Side-chain replacements in a nanobody against an archaeal SWIM-type domain protein

The target is a SWIM-type domain-containing protein from a Nitrososphaeria archaeon.

Target sequence: MRMEERLRIKLIVDRNAVKRHIFLPSNIEVWTVVGDECDYLVNEKPLFCTCKDFYYLCLIKKRKRMCYHLKALSLAKRKGKYTTYYFNDEELNLFIKLIFSNLK

Starting nanobody (VHH), numbered sequentially along the chain: QVKLQQSGGGLVQPGGSLRLSCAASESISDSDPAGWYRQAPGNQRELVATILAYDLKMYADSVKGRFTISRDNAKNTVYLQMNNLEPGDTAVYYCNLRLGGGGPRPDQYWGQGTQVTVSS

All structures and effects on binding are computed predictions, not measurements.

The first variant combines L52F in the binder's CDR2 with R98N in CDR3. The starting design, which is the incumbent, cannot be placed reliably on the target, so none of its residues has assignable contacts. The pair is a predicted loss for binding, and the variant has no dependable pose to explain why.

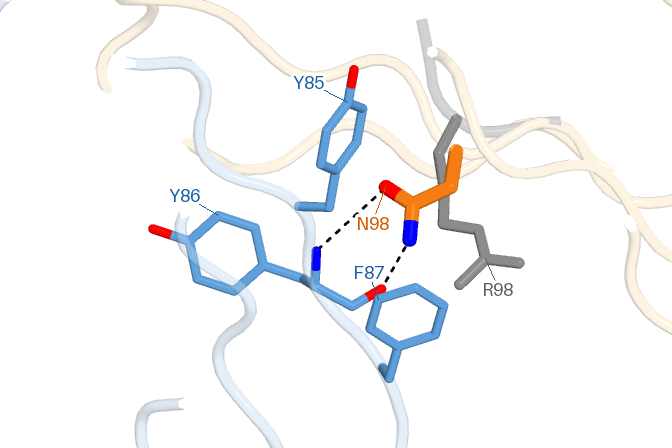
Binder R98N near target Y85, Y86 and F87, with the earlier binder superimposed on the new pose (old side chain gray, new orange, target residues blue). These views use one predicted model apiece and draw its polar contacts as dashes; the text follows the consensus of the predictions, so the two can differ.

Y54T and R98G trim an aromatic ring from CDR2 and a charged side chain from CDR3. With them, the binder is expected to bind less tightly. Its position remains uncertain.

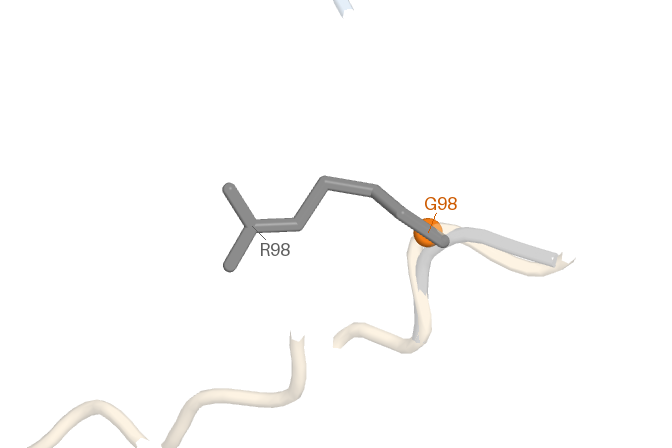
Binder R98G, with the earlier binder superimposed and no target residue close enough to draw.

M58W enlarges a CDR2 side chain, while R98M keeps a long one but removes its charge. The modelled interface is likely worse than the incumbent's. No reliable contacts emerge to suggest a cause.

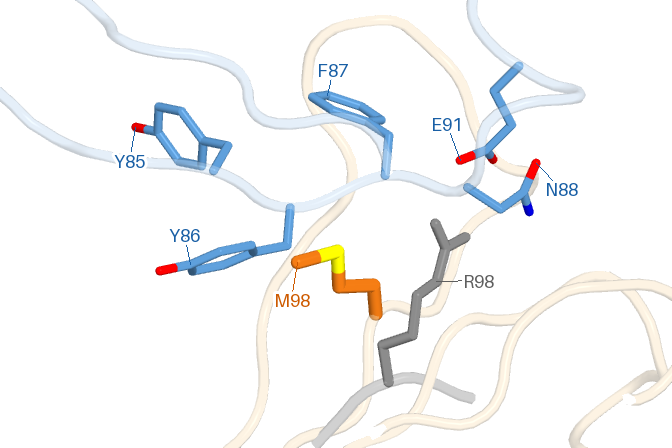
Binder R98M near target Y85 to N88 and E91.

P33T and P106G replace prolines in CDR1 and CDR3. Predicted binding is down against the incumbent. Looser loops may cost more to order, although no settled pose supports this inference.

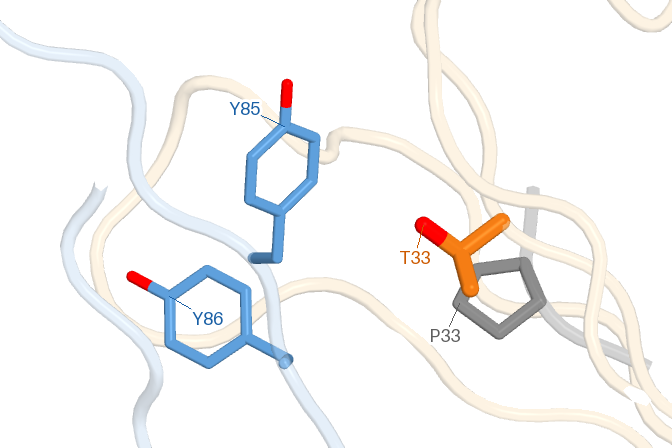
Binder P33T near target Y85 and Y86.

P104Y and P106L exchange two CDR3 prolines for larger side chains. When they enter the incumbent, computed binding declines. The added hydrophobic surface yields no defined binding mode.

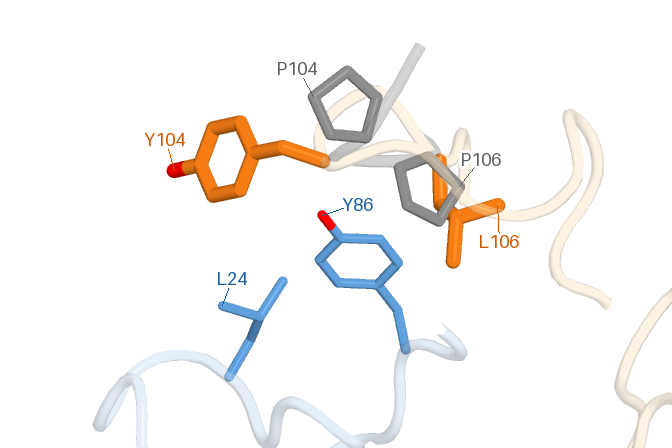
Binder P104Y and P106L near target L24 and Y86.

A53V and R98T put β-branched residues into CDR2 and CDR3. In the predictions, this is a loss for binding. The complex is again too uncertain to interpret.

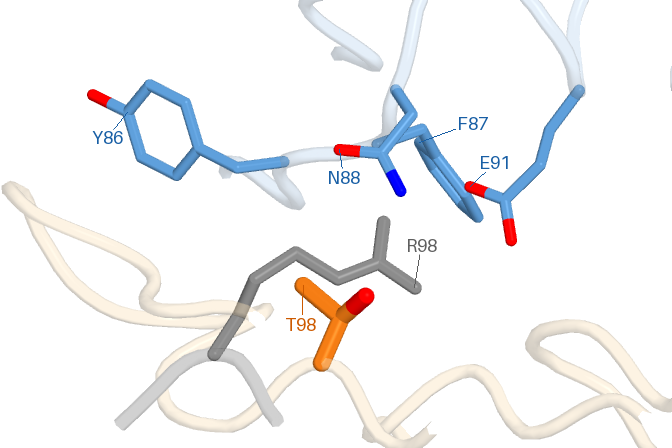
Binder R98T near target Y86, F87, N88 and E91.

P33N adds an amide to CDR1, and T50D a negative charge to CDR2. The binder is expected to hold the target less tightly, and its orientation stays unresolved.

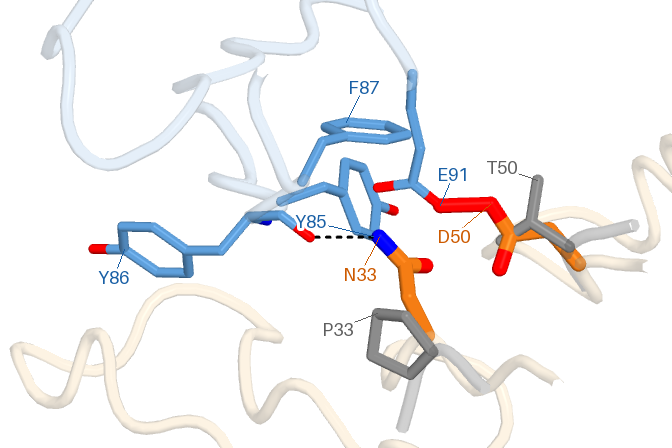
Binder T50D and P33N near target Y85, Y86, F87 and E91.

A53L in CDR2 and Q108M in CDR3 both increase hydrophobicity. The computed interface is likely poorer than the incumbent's. Neither side chain finds an identifiable partner.

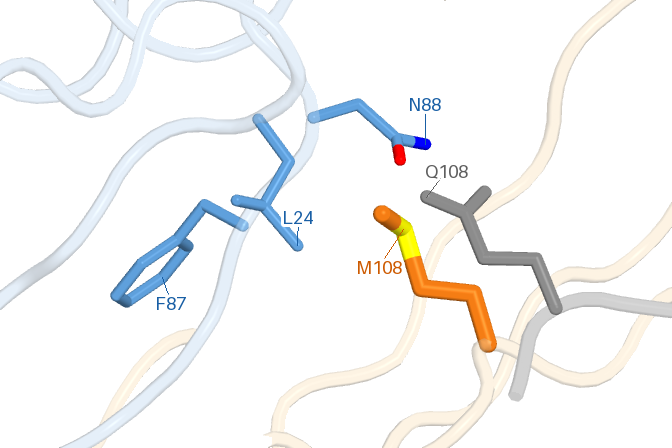
Binder Q108M near target L24, F87 and N88.

P33A and T50S shrink two side chains while keeping the hydroxyl at binder position 50. Predicted binding is about flat, and the incumbent stays. Binder S50 lies against the helical target residue E91 and hydrogen-bonds to it, whereas binder A33 makes no persistent contact. A hydroxyl suits a carboxylate partner, but here the pairing brings no net gain.

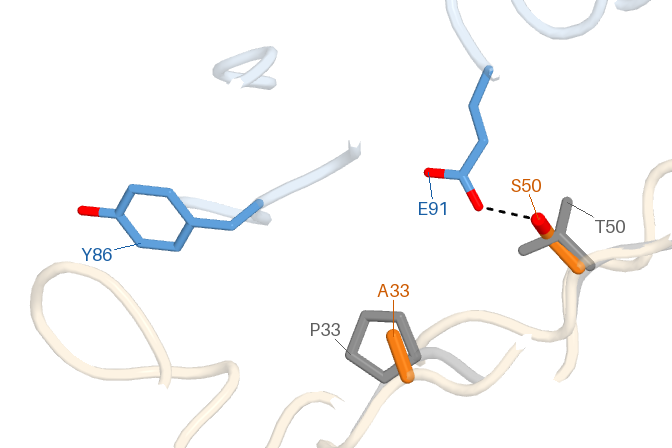
Binder T50S and P33A near target Y86 and E91.

P104W and P106Y turn two CDR3 prolines into aromatic residues. When they are introduced, modelled binding declines, with no trustworthy pose. Every variant replacing binder P106 has fared worse, suggesting that it helps shape the loop, although it is never changed alone.

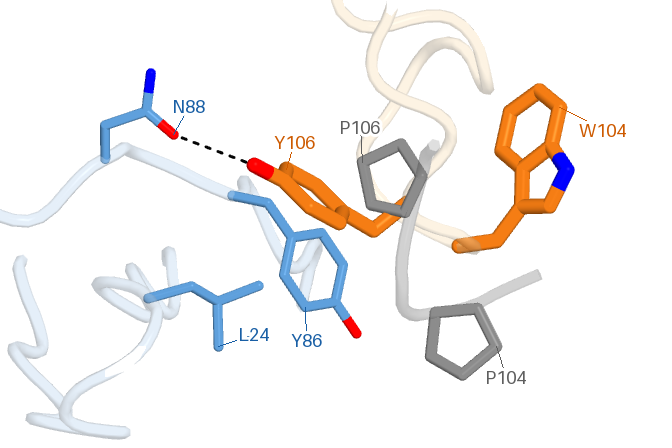
Binder P106Y and P104W near target L24, Y86 and N88.

Y54A removes a CDR2 ring, and R98I makes a charged CDR3 position hydrophobic. Together they amount to a predicted loss for binding. The placement is too doubtful to reveal why.

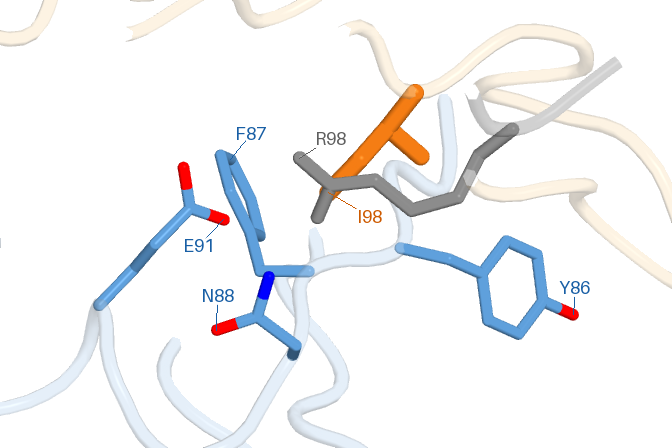
Binder R98I near target Y86, F87, N88 and E91.

T50I and Y54V replace two hydroxyl-bearing CDR2 residues with aliphatic ones. The binder is expected to bind about as tightly as before. It still lacks a clear pose, and the starting design remains the incumbent.

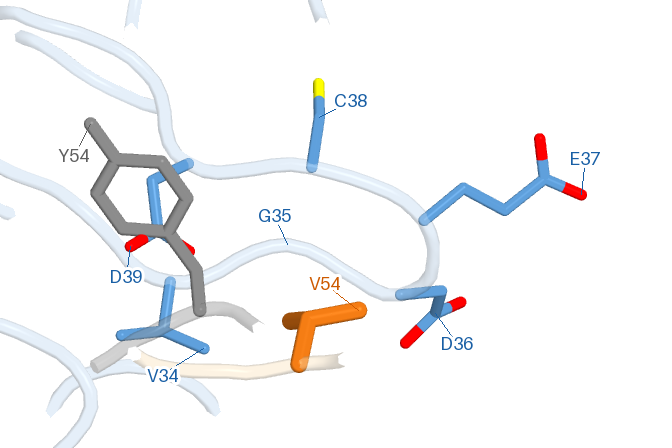
Binder Y54V near target V34 to D39, with the earlier binder superimposed.

L52F and L56R replace two CDR2 leucines whose contacts are undefined. The modelled interface is likely far better than the incumbent's, and both replacements are carried forward. Binder F52 rests on target F87, F95 and L98, a hydrophobic patch formed by a strand and a helix. Binder R56 forms a salt bridge with target D39, lies against C38 and hydrogen-bonds to the backbone of G35, D36 and E37. A ring on the nonpolar patch and a cation on the acidic segment plausibly anchor CDR2. Neither can be credited alone, and L52F did not suffice when paired with R98N.

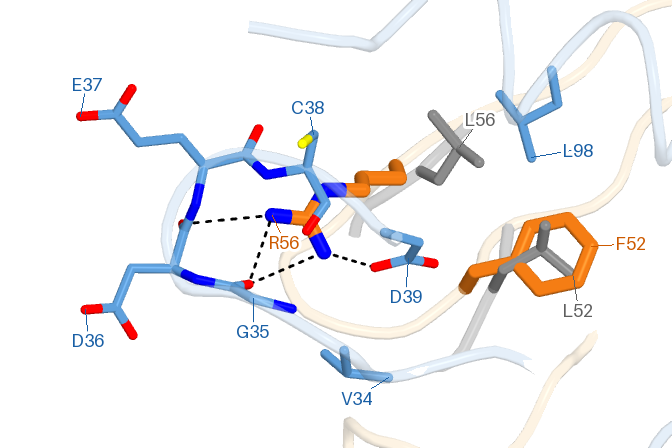
Binder L56R and L52F near target V34 to D39 and L98, with the earlier binder superimposed.

Y54F and G101D alter a CDR2 tyrosine that sits against target V34 and a CDR3 glycine that shares a main-chain hydrogen bond with target T84. Predicted binding is down, and the incumbent is retained. Both contacts survive, while binder D101 now meets target T83 and binder L47 meets target L94, so the contacts do not explain the decline. The missing hydroxyl or the cost of desolvating a new carboxylate could contribute.

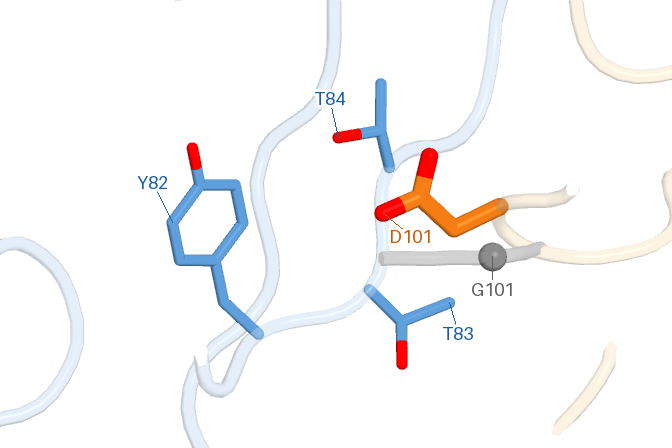
Binder G101D near target Y82, T83 and T84.

S31N in CDR1 is paired with G101T. In the incumbent, the backbone of S31 hydrogen-bonds to target Y85, and that of G101 to target T84. When the pair is introduced, predicted binding improves greatly, and this variant becomes the incumbent. Binder N31 keeps the bond to target Y85, whereas binder T101 loses the bond to target T84 and only grazes T83. Elsewhere, binder Y54 gains a hydrogen bond to target D36, binder L47 meets target E91, and binder M58 moves from target L98 to F95. The replaced residues' own contacts explain little, so the benefit may come from better seating of the wider interface.

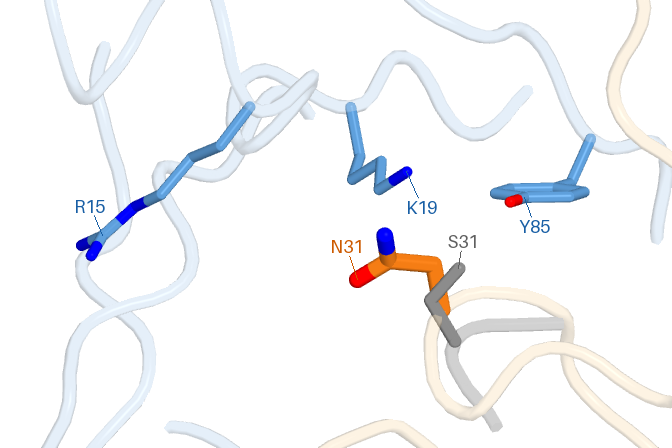
Binder S31N near target R15, K19 and Y85.

P33V changes a proline lying on target Y85 and F87, while R56L removes the arginine that engages target G35 to D39. By prediction, the pair makes little difference to binding, and it is not kept. Binder V33 touches the same two rings, but binder L56 only brushes target D39 and L98. The pose shifts: binder N31 and D32 lose hydrogen bonds to target Y85, binder T50 gains one to target E91, and binder Y37 switches its bond from target E91 to N88. New contacts may offset those lost, and the salt bridge appears dispensable in this setting.

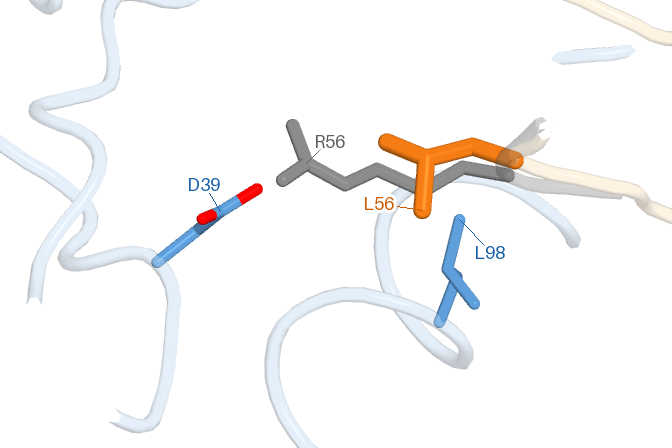
Binder R56L near target D39 and L98, with the earlier binder superimposed.

A53Y enlarges a CDR2 residue that scarcely reaches target V34. It comes with R98N, replacing an arginine that lies along target Y85 and F87, bonds to the Y86 backbone and forms a salt bridge with E91. With both, the binder is expected to bind more tightly, and the variant becomes the incumbent. Binder Y53 fits against target K19, H21 and Y85 and hydrogen-bonds to H21. Binder N98 gives up the salt bridge but keeps the backbone bond, contacts target Y86 and bonds to N88. As the pose shifts, binder framework residue Y37 also engages target N88 and E90, while binder N31 and D32 lose their bonds to target Y85. Earlier variants replacing R98, including one with asparagine, all fared worse, so the gain may depend on Y53 filling unused space or on an already established pose.

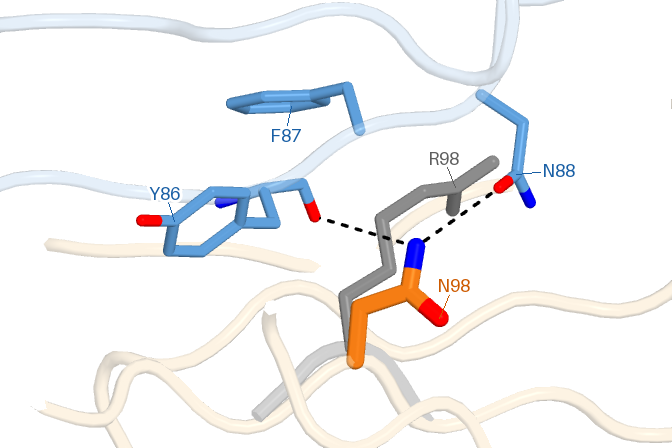
Binder R98N near target Y86, F87 and N88, with the earlier binder superimposed.

D32G removes a CDR1 side chain with no lasting target contact, and M58L alters a CDR2 residue resting on target L94, F95 and L98. Computed binding is down against the incumbent, which stays. Binder L58 touches the same helical residues, and binder G32 skims target Y85. In CDR3, however, N98 loses its bond to target N88, and binder P106 and Q108 leave target L24. A more flexible CDR1 or the branched leucine may disturb the fit at a distance.

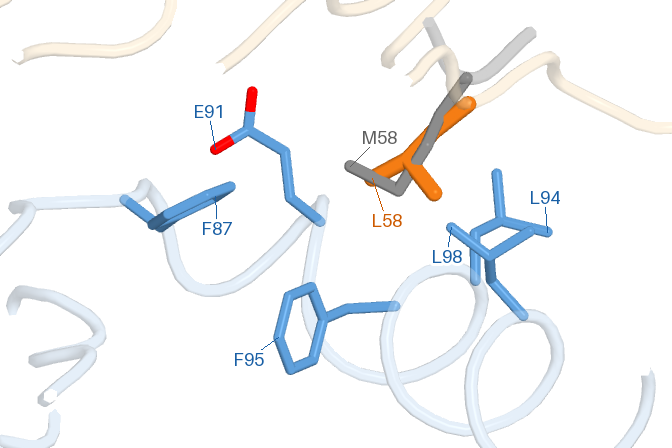
Binder M58L near target F87, E91, L94, F95 and L98.

The best design overall carries S31N, L52F, A53Y, L56R, R98N and G101T. It has a confidently modelled interface and is predicted to bind far better than the starting nanobody.

Final sequence: QVKLQQSGGGLVQPGGSLRLSCAASESISDNDPAGWYRQAPGNQRELVATIFYYDRKMYADSVKGRFTISRDNAKNTVYLQMNNLEPGDTAVYYCNLNLGTGGPRPDQYWGQGTQVTVSS

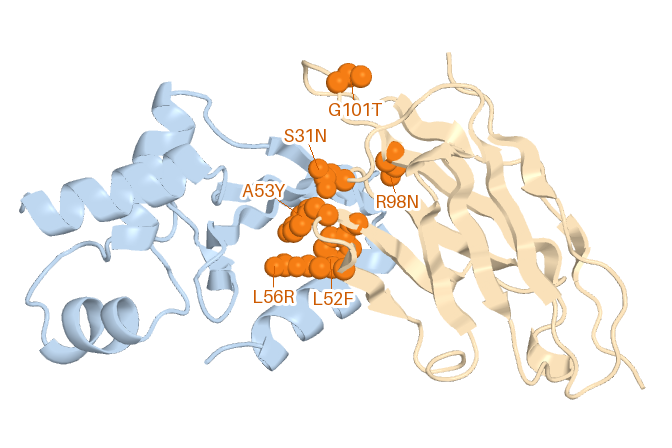
The final complex, with the target pale blue, the binder pale orange and the side chains that differ from the start as orange spheres.

The predictions favor a binder whose CDR2 covers the target's hydrophobic patch at F87, L94, F95 and L98, with an aromatic ring at position 52 and a flexible methionine at 58. Tyrosines at binder 53 and 54 extend this surface over target K19, H21, V34 and Y85. Arginine at binder 56 complements target D39, although leucine is tolerated alongside P33V. Asparagine at binder 31 and threonine at 101 are favored as a pair, for reasons the contacts leave unclear.

Around the patch, the models favor neutral hydrogen-bonding groups: binder Y37, N96, N98 and Q108 for target N88, and binder Y37 and T50 for target E91. Binder framework residue R45 pairs with target E90, and binder P106 rests on target L24 and Y86. The predictions argue against replacing the CDR3 prolines, combining Y54F with G101D or D32G with M58L, and changing binder R98 before the pose is established. Because every replacement is tested with a partner, these preferences apply more firmly to combinations than to single residues.